A leucine on a β-strand lies at the middle of the site considered here, on a SnoaL-like domain-containing protein from Capnocytophaga. The binder is a 79-residue miniprotein that meets this surface with two helices. All structures and changes in binding described here are computed, and none is measured.

Target sequence: MANSVMWLGTEEKIFDKLPFEAKNWTVLDEYFYLSDYAGNSVADFDKLIALFSEDITMLSADGSQMKGKTAVISFFKQFFERNKTTKHLWETIKVAENTLETHWAVSEKRKDGTFFAFKGKDTAKLNSEGKICYLKVEFL

Starting binder: MSEERYRRILIEKVEWFLEARERNPNFSPGQEEDLYAFLLAKLKRANKELGFSEEELRYFRELFRRAGLERLFDRYFSV

A model of the two together, with the target as the first chain:
């Protein structure tokens, strides 16, 4: 099965360290962690939104572009409104000085009781404050 | 986060992803294998670093067995 070995990054890189140590926990790890909780917690939602710069550009998987925190807030409100529960799996690598790449999978239980699963890749660029100023989402 | 919280979250993810498989068998074969291999790789790393009890490992194996993924589990946790 071609896809079974094609998660980006080597198995050894992906699995060398546990993510609960601060030195191994990037802003994208925090993003994927919070994405499973922020629909049910105002505090977690605020923490999620705080990871982005005011001038964030987000490219969704369908090619649409969202600019600024207001657009990102609206996106996540819609995401959390349609889902009852989500769980993500992810691994993040640093691909350049200010660029992170995360390979992820998610299983969603929609509020209508149906399940969906996706896998994808996010590419994030960070500004000088360490906030996400660019986020590109791709389905794989 | 604490080690104990990470362990609990990982156990909850195992239960969740295997429940999802049992309830929605329409996952594509490629996505399915990649997803559960990814989950098992994370479990194997967590076992190496944190240690699961024999009871916990038997529990995980039984969950994978009920989902029809026993052979895949054994590839990661073979004796």
């Amino acid at each position: 099965m071609a896809n079974s070995v094609m998660w980006l990054g080597t198995e050894e890189k992906i699995f060398d360290k546990l993510p609960f140590e601060a030195k191994n926990w990037t802003v994208l790890d925090e993003y994927f962690y919070l994405s499973d909780y922020a629909g049910n917690s105002v505090a977690d939602f605020d923490k999620l939104i705080a990871l982005f710069s005011e001038d964030i550009t987000m490219l969704s998987a369908d090619g649409s572009q969202m600019k600024g925190k207001t657009a990102v807030i609206s996106f996540f409100k819609q995401f959390f409104e349609r889902n009852k529960t989500t769980k993500h799996l992810w691994e993040t690598i640093k691909v350049a000085e200010n660029t992170l790449e995360t390979h992820w999978a998610v299983s969603e239980k929609r509020k209508d009781g149906t399940f969906f699963a996706f896998k994808g890749k996010d590419t994030a660029k960070l500004n000088s404050e360490g906030k996400i100023c660019y986020l590109k989402v791709e389905f794989l | 986060m604490s080690e104990e919280r990470y362990r609990r979250i990982l156990i909850e993810k195992v239960e969740w992803f295997l429940e999802a498989r049992e309830r929605n068998p329409n996952f594509s074969p490629g996505q399915e294998e990649d997803l559960y291999a990814f989950l098992l790789a994370k479990l194997k790393r967590a076992n190496k670093e944190l240690g699961f009890s024999e009871e916990e490992l038997r529990y995980f194996r039984e969950l994978f067995r009920r989902a029809g993924l026993e052979r895949l589990f054994d590839r990661y946790f073979s004796v």

That leucine, target Leu89, is surrounded by Phe17 from the binder's first helix and Phe38, Leu39 and Lys42 from its second. Each variant is compared with the reference, the best design so far, which is initially the starting binder.

For F17K, the model expects binding to fall sharply. Binder Phe17 lies against target Lys87, Leu89, Val106 and Ser107, whereas the lysine variant cannot be placed reliably. A flexible, charged side chain is probably a poor substitute for a ring on this largely nonpolar patch, especially beside a target lysine.

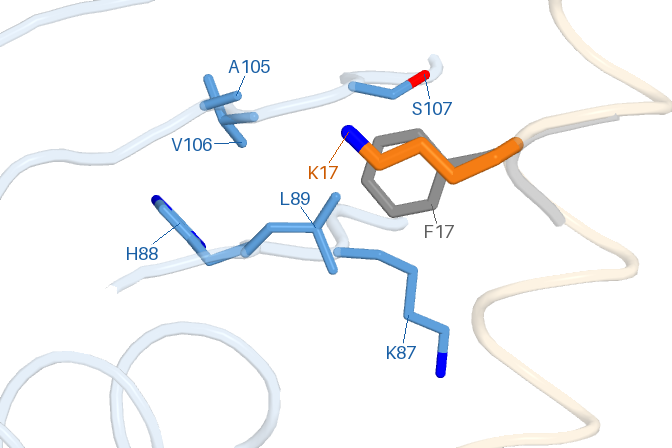
F17K is laid onto the earlier pose, with the old side chain gray, the new one orange, and target residues including Lys87, Leu89 and Val106 blue. The close-ups each come from a single predicted structure, whose polar contacts are dashed; a bond that most other predictions lack is treated as absent in the text.

After L39F, the predicted affinity for the target is much lower. Binder Leu39 rests on target Leu89, and with phenylalanine no convincing complex emerges. The ring may be too bulky for the space where the leucines meet.

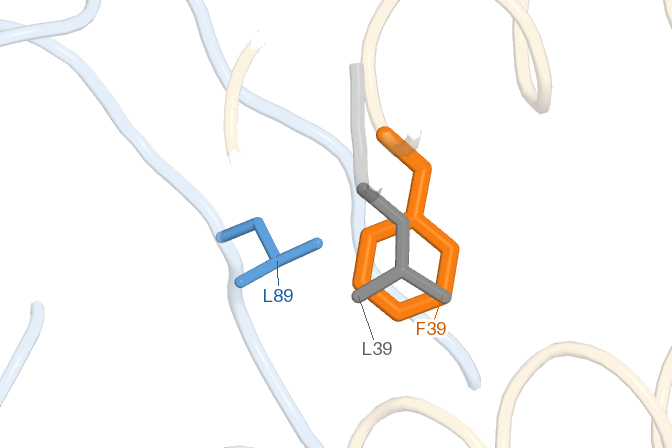
L39F is shown with target Leu89.

Against the target, the F38V form is predicted to perform far worse than the reference. Binder Phe38 covers target Leu89 and Trp90, while the variant's binding mode is uncertain. Valine is probably too short to span that surface, and it is also less suited to a helix.

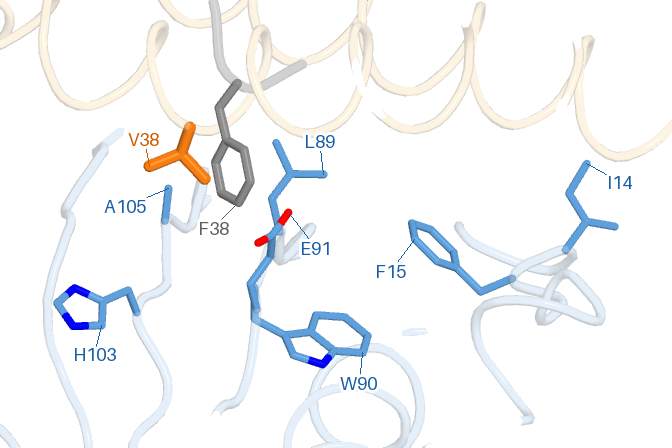
F38V is shown among target residues including Leu89, Trp90 and Glu91.

Under L35A, the modelled interface becomes weaker. Leu35, in the binder's second helix, touches target Ala105; alanine instead meets Ala117 and Phe118 as the binder shifts. Despite new contacts with target Phe15 and Asp16, binder Trp16 loses its hydrogen bond to the target's Ser107 backbone. A larger side chain at position 35 may help seat the whole binder.

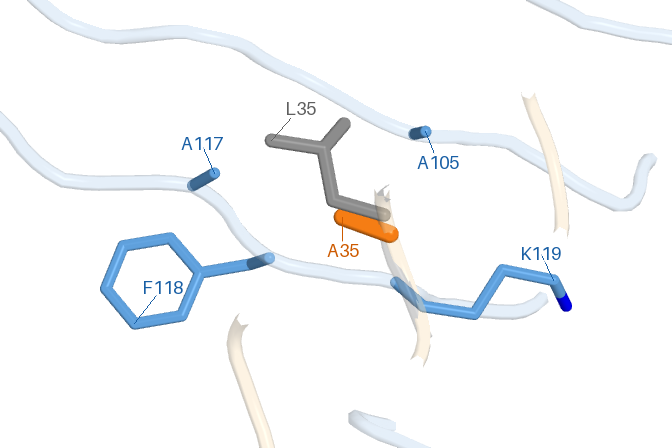
L35A is shown near target Ala105, Ala117 and Phe118, with the old binder laid onto the new pose.

The Q31K variant's predicted affinity stays about level with the reference. Binder Gln31 only grazes target Leu140, whereas lysine hydrogen-bonds to that residue's backbone in a shifted pose. Such a bond may gain little over bonding to water, and the mutation is not kept.

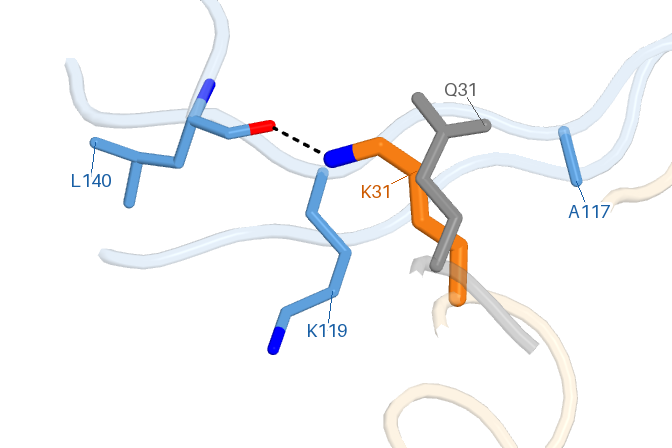
Q31K is shown with target Ala117, Lys119 and Leu140.

For I9L, the model expects binding to fall. Ile9, in the binder's first helix, has no persistent partner on the target, and leucine merely brushes target Tyr37. Elsewhere, binder Asp34 gains contact with target Lys119. These changes do not explain the decline.

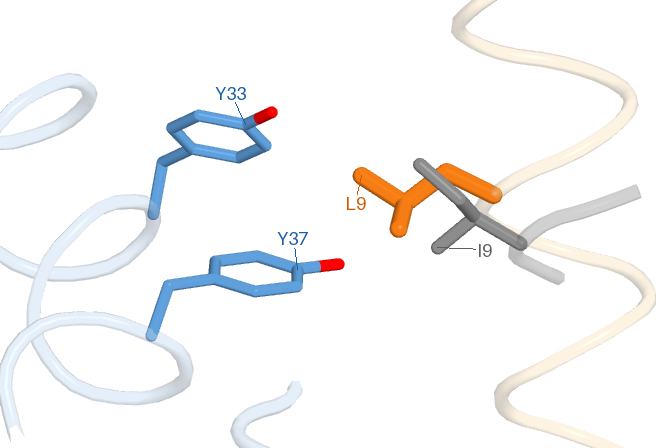
I9L is shown with target Tyr33 and Tyr37.

After L35I, the computed affinity is higher. Isoleucine touches target Ala105 as leucine does, but the binder moves, bringing its Glu3 against target Phe20 and breaking the salt bridge between its Arg45 and target Glu91. Branching closer to the backbone may fit this spot better while preserving the bulk that alanine lacks. This variant becomes the reference.

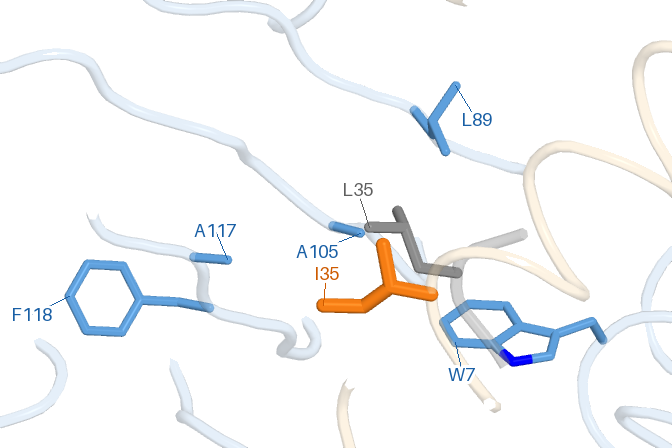
L35I is shown among target residues including Leu89, Ala105 and Ala117.

In the model, the D34E form performs on a par with the reference. Asp34, in the binder's second helix, forms a salt bridge with target Lys119. Glutamate preserves the bridge, though its longer chain rests on target Ser4 instead of Lys119. Either acid appears adequate, and aspartate stays.

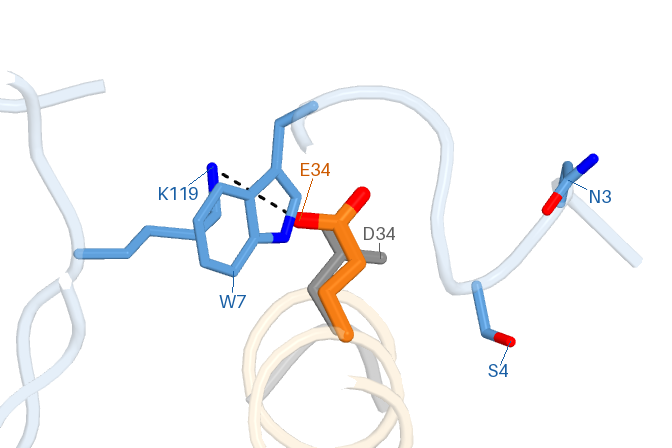
D34E is shown with target Asn3, Ser4, Trp7 and Lys119.

Under I35M, the interface is expected to weaken. Methionine keeps isoleucine's contact with target Ala105, but binder Tyr6, Trp16 and Phe38 lose their packing against target Pro19, Ser107 and Trp7, respectively. Taken with alanine and leucine, this suggests that the position rewards a compact, branched shape as well as nonpolar bulk.

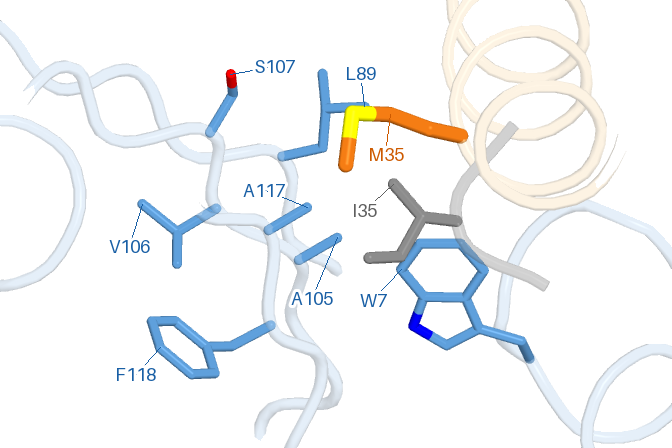
I35M is shown among target residues including Ala105, Ser107 and Phe118.

The F38Y variant's predicted affinity sinks below that of the reference. Binder Phe38 now lies against target Trp7, Leu89, Trp90, Glu91 and Trp104. Tyrosine retains much of this packing and hydrogen-bonds to the backbone of target Glu91 and His103, but the binder is displaced. The new bonds may not repay the cost of accommodating a hydroxyl and stripping it of water.

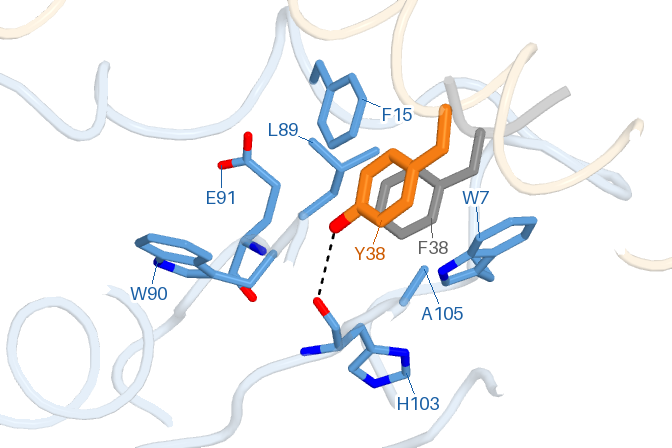
F38Y is shown among target residues including Trp7, Leu89, Glu91 and His103.

For F38S, the model expects binding to fall steeply. The ring's broad contact around target Leu89 gives way to a glancing touch on Trp7, and the binder changes position. With valine and tyrosine also predicted to bind less well, position 38 seems to call for a large ring without a polar group.

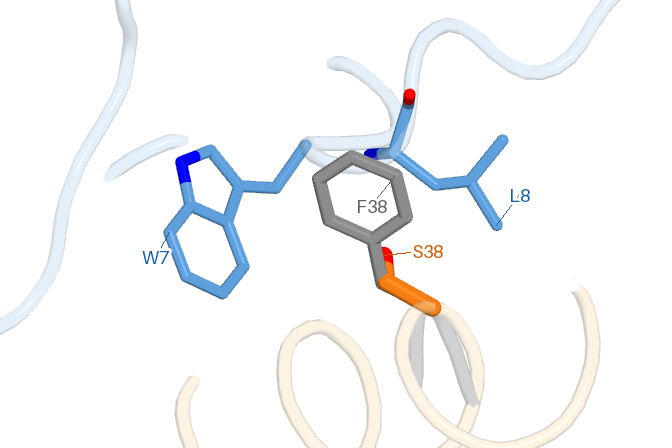
F38S is shown near target Trp7 and Leu8, with the old binder laid onto the new pose.

After L39E, the predicted affinity is far lower. Where binder Leu39 offers target Leu89 a nonpolar partner, glutamate yields no dependable arrangement of the complex. Burying a charge there is probably costly. Together with phenylalanine, this points to limits on both size and polarity.

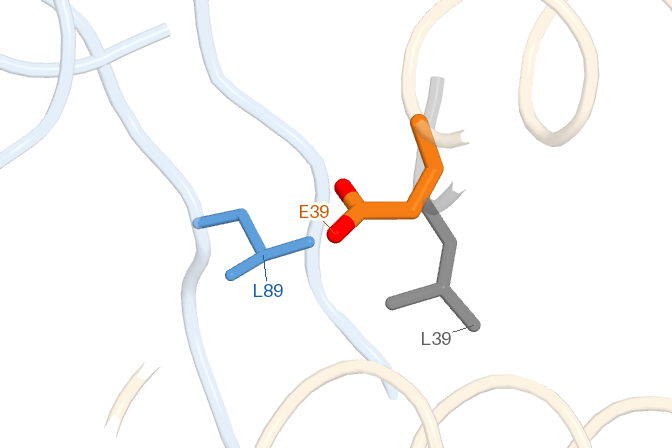
L39E is shown with target Leu89.

Against the target, the R45E form is predicted to perform better than the reference. Arg45, in the binder's second helix, now lies against target Phe15 and hydrogen-bonds to its backbone. Glutamate gives this up and sits near target Glu91, a pairing of like charges that does not explain the gain. The benefit may arise in the binder's loop, where Pro25 gains contact with target Phe115 and Phe116, and Asn26 forms a backbone hydrogen bond with Phe115, although other packing on Phe115 is lost. The reference becomes L35I+R45E.

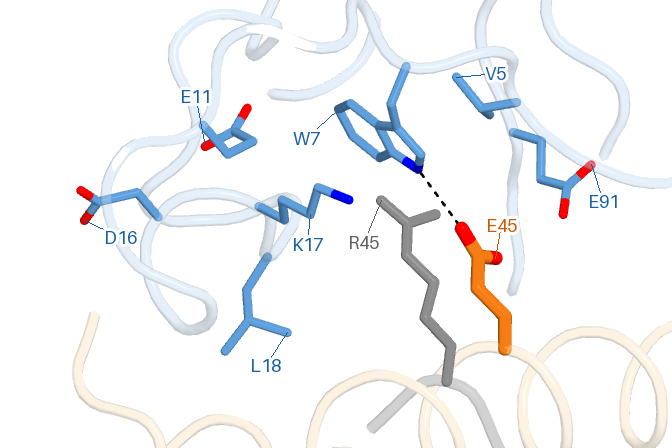
R45E is shown among target residues including Val5, Trp7 and Glu91.

Under K13Q, the modelled interface becomes much weaker. Lys13, in the binder's first helix, lies along target Lys87 and hydrogen-bonds to the backbone of His88. Glutamine keeps that bond but leans on target Leu89. The binder shifts, losing the bond from its Trp16 to the target's Ser107 backbone and the packing of its Pro25. Lysine's length or charge may help hold the helix in register.

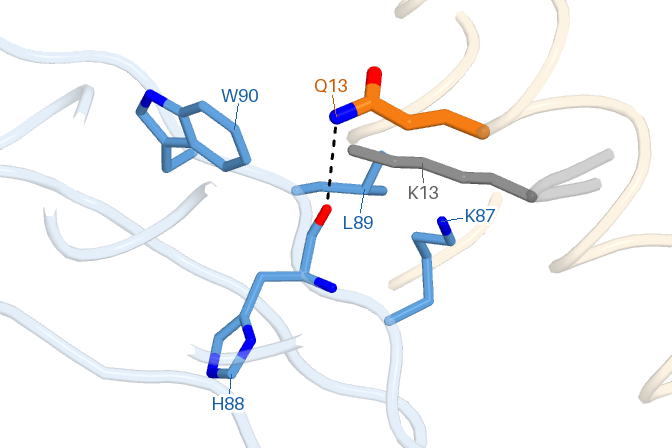
K13Q is shown with target Lys87, His88, Leu89 and Trp90.

The W16L variant's predicted affinity rises far above that of the reference. Trp16, in the binder's first helix, contacts target Thr85, Lys87, Ser107 and Lys109 and hydrogen-bonds to Ser107. Leucine gives up the hydrogen bonding and Lys109 but adds target Thr86 and Phe115. As the binder resettles, its Tyr6 reaches target Gly9 and its Leu10 meets Trp7 and Leu8, while the loop contacts gained with R45E disappear. The smaller side chain plausibly lets the helix lie more snugly on the target. The mutation is carried forward.

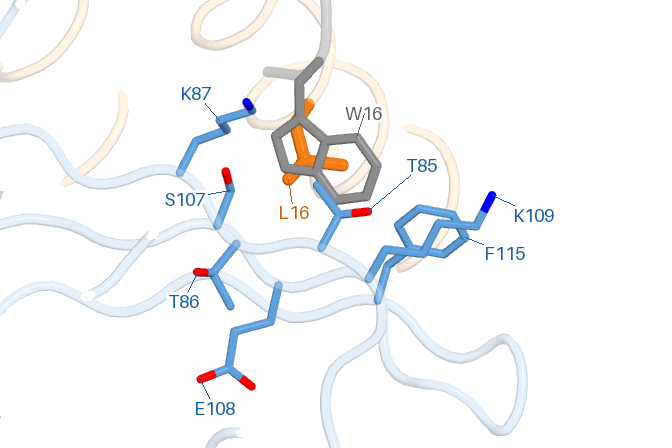
W16L is shown among target residues including Thr85, Lys87, Ser107 and Phe115.

For Y6Q, the model expects binding to hold. Tyr6, early in the binder's first helix, touches Leu8, Gly9 and Lys13 of the target and hydrogen-bonds to that lysine's backbone. In a shifted pose, glutamine instead bonds to the backbone of target Lys17 and rests on Leu18. Binder Arg5 gains a salt bridge with target Asp16, while binder Leu10 leaves target Trp7 and Leu8. Gains and losses appear to balance, and tyrosine stays.

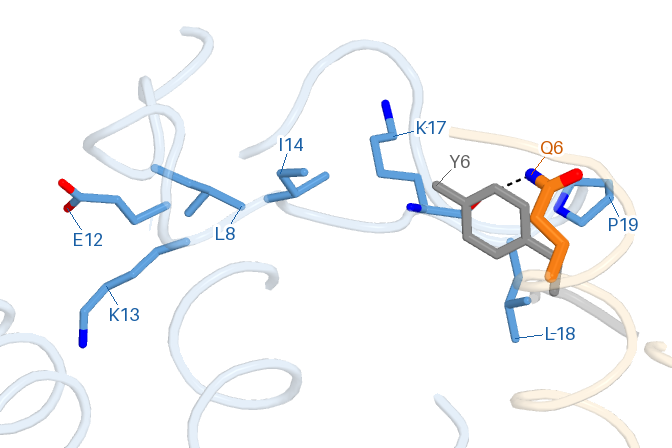
Y6Q is shown among target residues including Leu8, Lys13, Lys17 and Leu18.

The best design overall is W16L+L35I+R45E, which has a confidently modelled interface and is predicted to bind far better than the starting binder.

Final binder: MSEERYRRILIEKVELFLEARERNPNFSPGQEEDIYAFLLAKLKEANKELGFSEEELRYFRELFRRAGLERLFDRYFSV

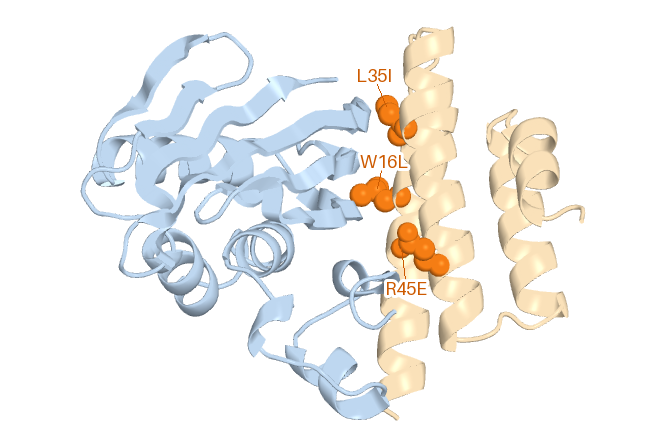
The final complex is shown with the target pale blue, the binder pale orange, and the side chains changed by W16L+L35I+R45E as orange spheres.

The predictions favor a binder that surrounds target Leu89 with closely fitted nonpolar side chains: phenylalanine at binder positions 17 and 38 and leucine at 39. Beside this core, they prefer isoleucine at 35, which ends up against target Ala117 and Phe118, and leucine over tryptophan at 16, facing target Thr85 to Lys87 and Phe115. Among polar positions, they favor lysine at 13, along target Lys87 and His88, and glutamate over arginine at 45, which in the final complex hydrogen-bonds to target Trp7. Binder positions 6, 31 and 34 tolerate the substitutions tried, whereas isoleucine is preferred to leucine at 9 for no evident reason. The predictions argue against lysine at 17, an acid or a bulky ring at 39, small side chains at 35 or 38, flexible methionine at 35, and a hydroxyl on the ring at 38, even when it brings new hydrogen bonds.